# Fitting a nanobody to a loop and helix of ribonuclease P protein

The site on the ribonuclease P protein component from Chloroflexota posed a mixed chemical problem. An exposed loop set an acidic side chain beside leucine, proline and tyrosine, while a nearby helix presented flexible arginines. A binder had to cover the greasy patch while accommodating both kinds of charge.

Target sequence: MIAVRSSVRRRYRLRSKDRFQQVRRQGRSYKHRLVILVTLPNDLPYSRFGFTASRRIGNAVKRNRARRLMREAVRLRLGDIKPGWDAVFIARKPIVDATFHEVRAACEALLTQADLLQHPDPNAISPRSP

Starting nanobody (VHH), 123 residues: QVQLQESGGGLVQAGGSLRLSCTASGRTFSTFAMGWFRQAPGKDREFVAAIWFSDGDTDNAGSVKGRFTISRDNAKNTVYLQMNSLKPEDTAVYYCAAYEFDSSGTSPVKSYWGQGTQVTVSS

Predicted complex (target, then binder):
Amino acid sequence: MIAVRSSVRRRYRLRSKDRFQQVRRQGRSYKHRLVILVTLPNDLPYSRFGFTASRRIGNAVKRNRARRLMREAVRLRLGDIKPGWDAVFIARKPIVDATFHEVRAACEALLTQADLLQHPDPNAISPRSP
Amino acid sequence: QVQLQESGGGLVQAGGSLRLSCTASGRTFSTFAMGWFRQAPGKDREFVAAIWFSDGDTDNAGSVKGRFTISRDNAKNTVYLQMNSLKPEDTAVYYCAAYEFDSSGTSPVKSYWGQGTQVTVSS
Repeated sequence: MIAVRSSVRRRYRLRSKDRFQQVRRQGRSYKHRLVILVTLPNDLPYSRFGFTASRRIGNAVKRNRARRLMREAVRLRLGDIKPGWDAVFIARKPIVDATFHEVRAACEALLTQADLLQHPDPNAISPRSP
Repeated sequence: QVQLQESGGGLVQAGGSLRLSCTASGRTFSTFAMGWFRQAPGKDREFVAAIWFSDGDTDNAGSVKGRFTISRDNAKNTVYLQMNSLKPEDTAVYYCAAYEFDSSGTSPVKSYWGQGTQVTVSS
């Protein structure tokens, strides 16, 4: 069995406007200087991710960069993230001056705080994770 | 409408094994994935394992990876959860779920749930 999780595919994107707003209204928040994470259980066999940057962040180029950096940071940990959650990552203004390394560290810290990271059982017979 | 029936739960000592079964029946069996969730008293329902019908790929929660194996028998419309090396923390009601997705595979169209089967692991 092999799972290829090298990018945030369309299935793993939170695409419904209504669900996106529900997560923001009803989810648990975790804050970092660069990024806010909001999480809500979804009862699906995978997690979904949303990325947003308001006009207060900056122009379209800056907003697109912020979303791209957060998306890439999550992509790198996708195989380690627990299924069953909708998670929205919200850029904060300081992200515009942040490096990818800093954004990656922020996203990882938030995922850790939210208890969304998992590791394989060390007694496993199976050779891999998704 | 699809109906799901779980079986195979029970009481087992830590370190033991159980095999759960979930059989799908109904007017039209059309699923993209099937899986298992569990809920311990006072906790949120959590994902355990899933199998994707399109390619047979499987996914397991990290807490059960290597101990639990999900498999499928298409001839019987049944998925199985083989649970080995059971721990008291695995005590929960286990629910079978089935999912139909839209043509893009990105949005759930419909989900179906079984009534649940109790698994109790004594220390």

Residues are numbered sequentially along each chain, without an antibody numbering scheme. All structures and outcomes here were predicted, and none was checked by experiment.

Initially, the nanobody's framework held the target loop: Phe37 lay against Asp43 and Leu44, Phe47 against Pro45 and Pro83, and Trp113 against Asp43. Binder Arg45 formed a salt bridge with target Asp43, and the backbone of binder Gly62 hydrogen-bonded to target Gln118. CDR2 and CDR3 added contacts with the loop and reached the target's helical Arg10 and Arg11.

Every swap was made in the binder, and each trial was compared with the template, meaning the best design up to that point.

## Trial 1: F32Y+S104Y

Once F32Y+S104Y was introduced, the nanobody became a weaker binder in the prediction. Neither Phe32 in CDR1 nor Ser104 in CDR3 had made a lasting contact, and the variant could not be placed reliably. The contacts did not explain the decline.

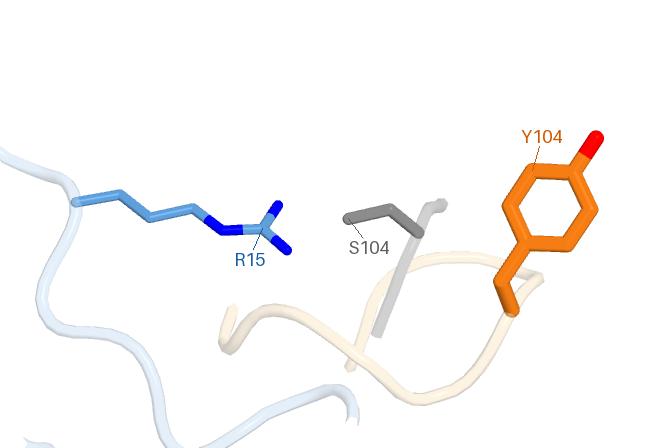
S104Y near target Arg15, with the old side chain gray, the new one orange and target residues blue. These views use one predicted model apiece and draw its polar contacts as dashes; the description keeps to bonds found in a majority of the models.

## Trial 2: D57S

Given D57S, the model expected improved binding. Asp57 in CDR2 had only grazed target Arg5; serine made no persistent contact, and the binder settled into a different position. Removing a negative charge near an arginine is not an obvious gain, so the cause remained unclear. This design became the template.

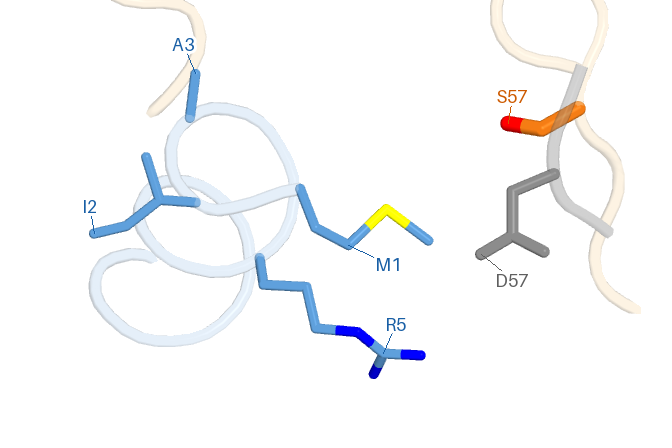
D57S with target Met1, Ile2, Ala3 and Arg5.

## Trial 3: W52F+F101L

The W52F+F101L mutant had diminished predicted binding. Trp52 in CDR2 had spanned target Arg11, Pro45 and Tyr46, whereas phenylalanine only brushed Pro45. In CDR3, leucine lost the contact Phe101 had made with target Tyr46. The binder moved and its Phe32 reached Tyr46, but this apparently did not compensate for the smaller side chains.

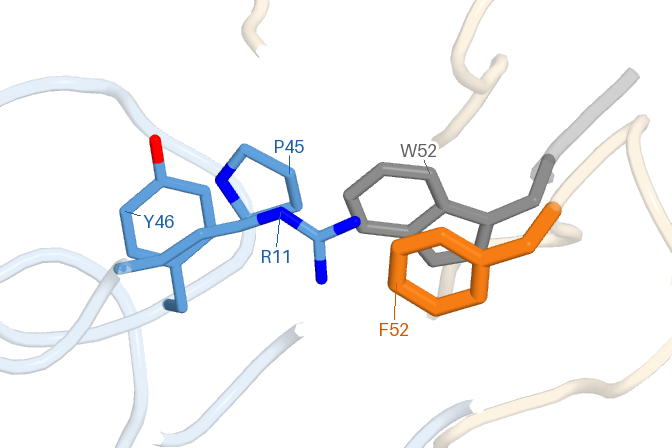
W52F with target Arg11, Pro45 and Tyr46.

## Trial 4: W52D+S107W

When it came to W52D+S107W, predicted binding got much worse, and no dependable arrangement emerged. Aspartate replaced the broad ring of Trp52 with a small charge, while tryptophan added bulk where Ser107 in CDR3 had skimmed target Arg15. Either could have been responsible.

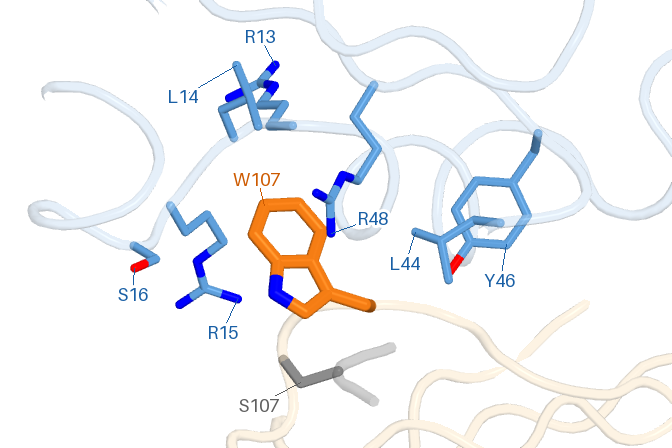
S107W with target Arg13, Leu14, Arg15, Ser16, Leu44, Tyr46 and Arg48.

## Trial 5: T106W

Once T106W was made, the modelled interaction was severely undermined. In this template, Thr106 in CDR3 rested against target Ser7. The variant had no trustworthy placement, suggesting that an indole fitted poorly where the compact threonine had sat.

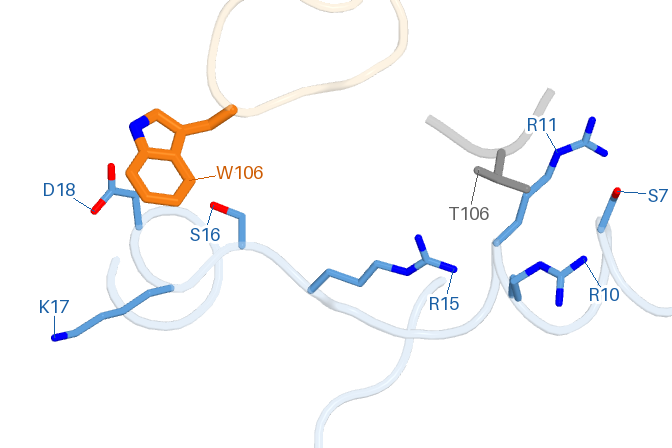
T106W overlaid on the earlier pose, with target Ser7, Arg10, Arg11, Arg15 and their neighbors.

## Trial 6: G105N+P108V

G105N+P108V sent predicted binding sharply up relative to the template. Both positions lie in CDR3. Asn105 kept glycine's backbone hydrogen bond to target Arg11. Val108 retained proline's contact with target Leu44 and added both packing and a backbone hydrogen bond with Tyr46. Unlike proline, valine has an amide hydrogen to donate, which may have allowed that bond.

Binder Thr106 also gained packing and a backbone hydrogen bond with target Arg11, although binder Trp52 lost Tyr46. Neither swap was tested alone, so the credit belonged to the pair. Both joined D57S in the new template.

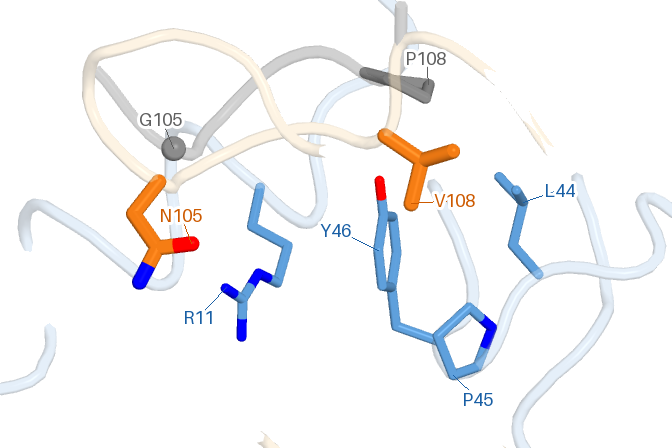
P108V and G105N with target Arg11, Leu44, Pro45 and Tyr46.

## Trial 7: D59S+S107G

With D59S+S107G introduced, the nanobody was predicted to be a far weaker binder. Asp59 in CDR2 and Ser107 lost only glancing contacts, with target Pro83 and Tyr46 respectively. More tellingly, binder Trp52 and Thr106 both let go of target Arg11. Glycine may have loosened CDR3, though the pairing left that uncertain.

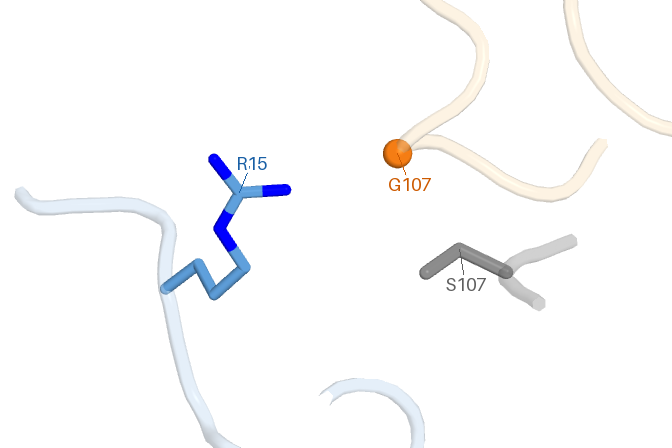
S107G near target Arg15, with the old binder overlaid on the new pose.

## Trial 8: D102E+T106L

Given D102E+T106L, the model expected diminished binding. Position 102 in CDR3 stayed clear of the target with either acid. Leucine lost the hold Thr106 had on target Arg10 and Arg11, perhaps because it is longer and lacks a hydroxyl. As the binder moved, Trp52 and Asn105 also lost target Arg11, and Val108 left target Leu44.

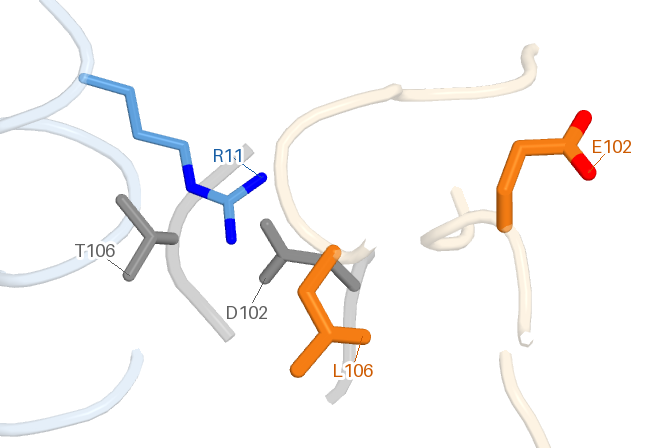
T106L and D102E with target Arg11, the old binder overlaid on the new pose.

## Trial 9: Y99R+F101Y

The Y99R+F101Y mutant showed greatly diminished predicted binding and no credible docking arrangement. Tyr99 in CDR3 had covered target Leu44 and Pro45 and hydrogen-bonded to the Asp43 backbone, while Phe101 now only grazed target Arg11 and Tyr46. Arginine seemed a poor cover for that nonpolar patch, but its effect was not isolated.

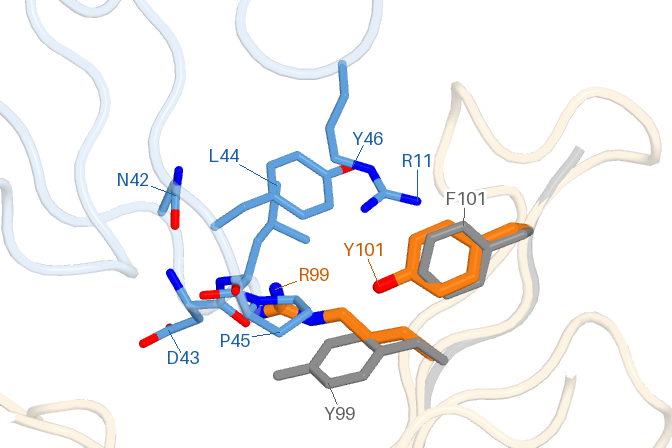
Y99R and F101Y overlaid on the earlier pose, with target Arg11 and Asn42 through Tyr46.

## Trial 10: Y99E

As for Y99E, predicted binding got much worse, with no reliable placement. Glutamate removed the ring that had covered target Leu44 and Pro45 and would have brought a negative charge near target Asp43. Both changes were plausibly costly.

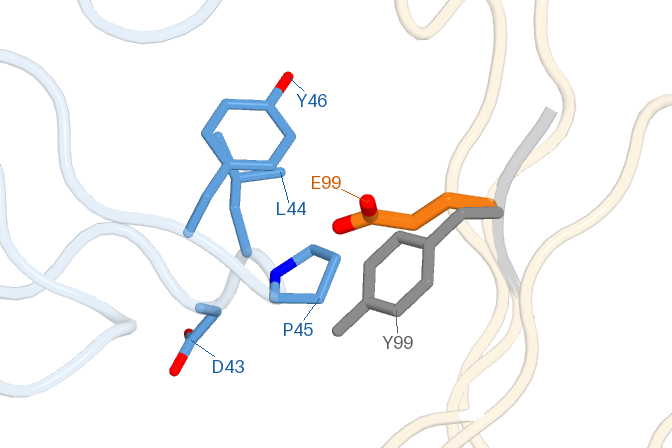
Y99E overlaid on the earlier pose, with target Asp43, Leu44, Pro45 and Tyr46.

## Trial 11: Y99F

Once Y99F was made, the predicted interaction was roughly preserved. Phenylalanine gave up the hydrogen bond to the target's Asp43 backbone but still lay against Leu44 and Pro45. The ring therefore appeared to matter more than the hydroxyl. The template kept tyrosine.

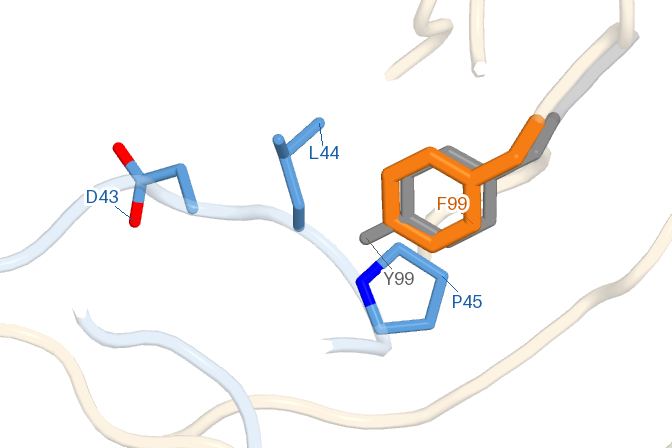
Y99F with target Asp43, Leu44 and Pro45, the old binder overlaid on the new pose.

## Trial 12: Y99H+T106S

Y99H+T106S took predicted binding far below the template's, leaving the complex uncertain. Histidine offered target Leu44 and Pro45 a smaller, more polar ring, and serine removed a methyl group beside target Arg10 and Arg11. This trial could not separate the two effects.

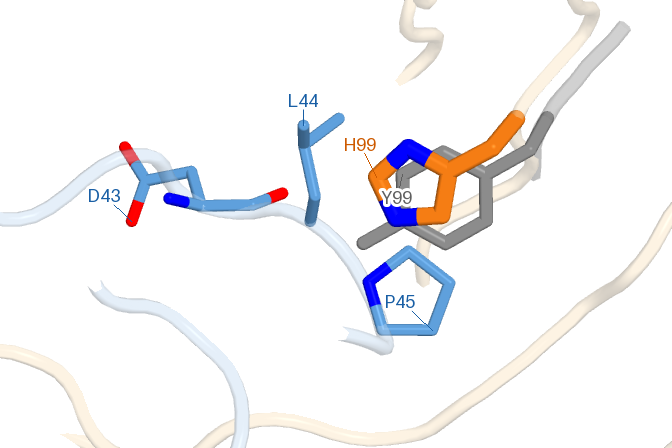
Y99H overlaid on the earlier pose, with target Asp43, Leu44 and Pro45.

## Trial 13: F101Y+S107W

Introducing F101Y+S107W gave a much weaker binder in the model. Tyr101 made no lasting contact, while Trp107 lay against target Arg10 and Arg15. In the shifted complex, binder Trp52 regained target Tyr46 and binder Val109 met target Leu44. However, Asn105 and Thr106 lost their backbone hydrogen bonds to target Arg11, and Thr106 left Arg10. The new packing seemed a poor exchange.

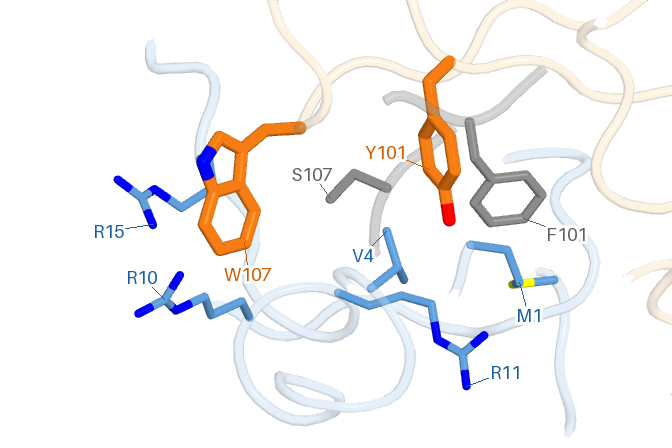
S107W and F101Y with target Met1, Val4, Arg10, Arg11 and Arg15, the old binder overlaid on the new pose.

## Trial 14: T106S

Given T106S alone, the model expected greatly diminished binding. Serine kept the backbone hydrogen bond to target Arg11 but no longer packed against Arg10 or Arg11. The binder moved, with Trp52 and Asn105 losing target Arg11 and Val108 losing target Leu44. Threonine's methyl group probably helped seat the loop. This swap could also have accounted for trial 12, leaving histidine's effect unresolved.

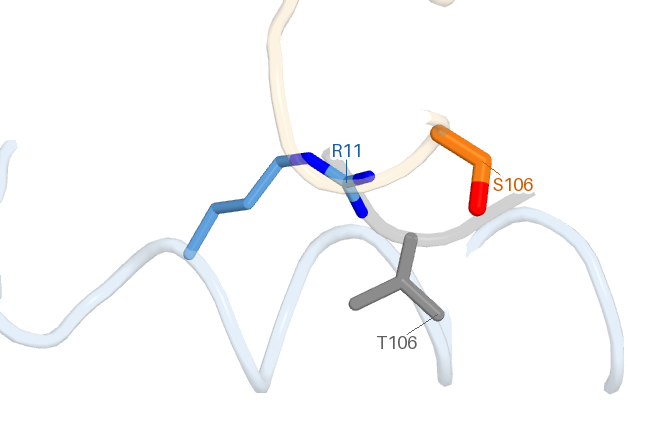
T106S with target Arg11, the old binder overlaid on the new pose.

## Trial 15: F101Y+N105S

In the F101Y+N105S mutant, predicted binding fell steeply. Neither new residue held the target, and the backbone hydrogen bond from position 105 to target Arg11 disappeared. Binder Thr106 lost both arginines as the complex rearranged. Since glycine had also made the bond at 105, it did not strictly require asparagine, and F101Y may have contributed to its loss.

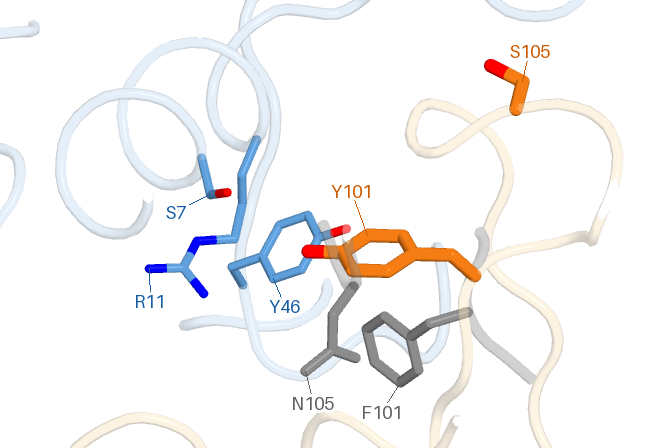
F101Y and N105S with target Ser7, Arg11 and Tyr46.

## Trial 16: Y99I

When it came to Y99I, predicted binding got far worse, and the binder could not be positioned with confidence. Isoleucine is hydrophobic, but short and branched. Set beside the tolerated phenylalanine, this suggested that target Leu44 and Pro45 needed the reach and flat face of a ring.

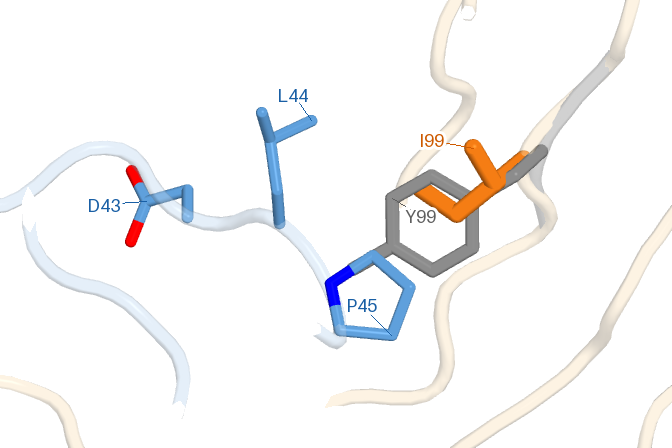
Y99I overlaid on the earlier pose, with target Asp43, Leu44 and Pro45.

## Trial 17: D59N+T106D

Once D59N+T106D was made, the modelled interaction was badly undermined. Asn59 still skimmed target Pro83, but Asp106 made no lasting contact despite its charge complementing the target's arginines. The binder shifted, bringing Ser107 against target Arg15 and Val109 against target Leu44. Meanwhile Asn105 lost its bond to target Arg11, and Val108 lost both target Leu44 and its bond to Tyr46. Charge seemed no substitute for threonine's shape, although D59N was not separately tested.

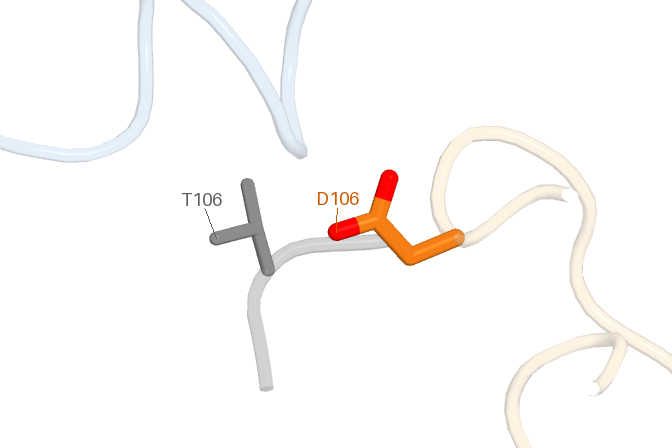
T106D, the old binder overlaid on the new pose, with no target residue close enough to draw.

## What the target asked of a binder

The best design was that of trial 6, carrying D57S+G105N+P108V. It was predicted to bind far better than the starting nanobody, with moderate confidence in its interface.

Final sequence: QVQLQESGGGLVQAGGSLRLSCTASGRTFSTFAMGWFRQAPGKDREFVAAIWFSDGSTDNAGSVKGRFTISRDNAKNTVYLQMNSLKPEDTAVYYCAAYEFDSSNTSVVKSYWGQGTQVTVSS

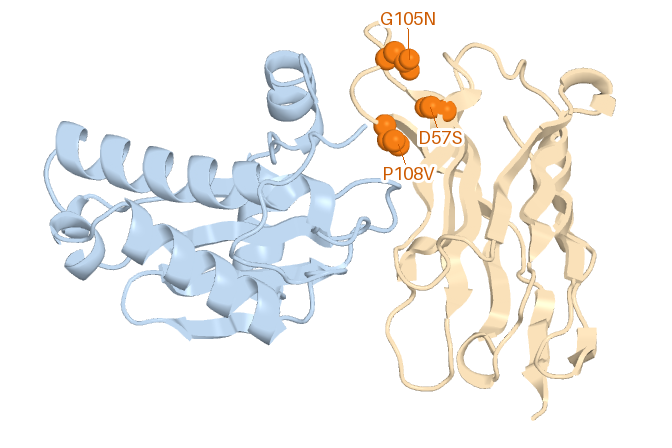
The whole final complex, with the target pale blue, the binder pale orange and the changed side chains as orange spheres.

The predictions favored holding the target's loop and helix together. Over target Leu44 and Pro45, binder position 99 needed a six-membered aromatic ring, with tyrosine and phenylalanine about equal. At the helix, the compact, branched Thr106 suited target Arg10 and Arg11, with backbone hydrogen bonds to Arg11 from both 105 and 106. Asn105 and Val108 were favored as a pair, the valine engaging target Leu44 and Tyr46. Serine was preferred to aspartate at 57, for no evident reason.

The broad ring of binder Trp52 bridged target Arg11 and Pro45 and appeared worth keeping, though it was only ever changed alongside another residue. Framework Phe37, Arg45, Phe47, Gly62 and Trp113 also carried the interface but were never varied.

The predictions argued against glutamate or isoleucine at 99 and tryptophan or serine at 106. Paired swaps raised similar doubts about arginine at 99, leucine or aspartate at 106, tyrosine at 101, and glycine or tryptophan at 107. New contacts elsewhere did not make up for loosening CDR3's hold on target Arg11.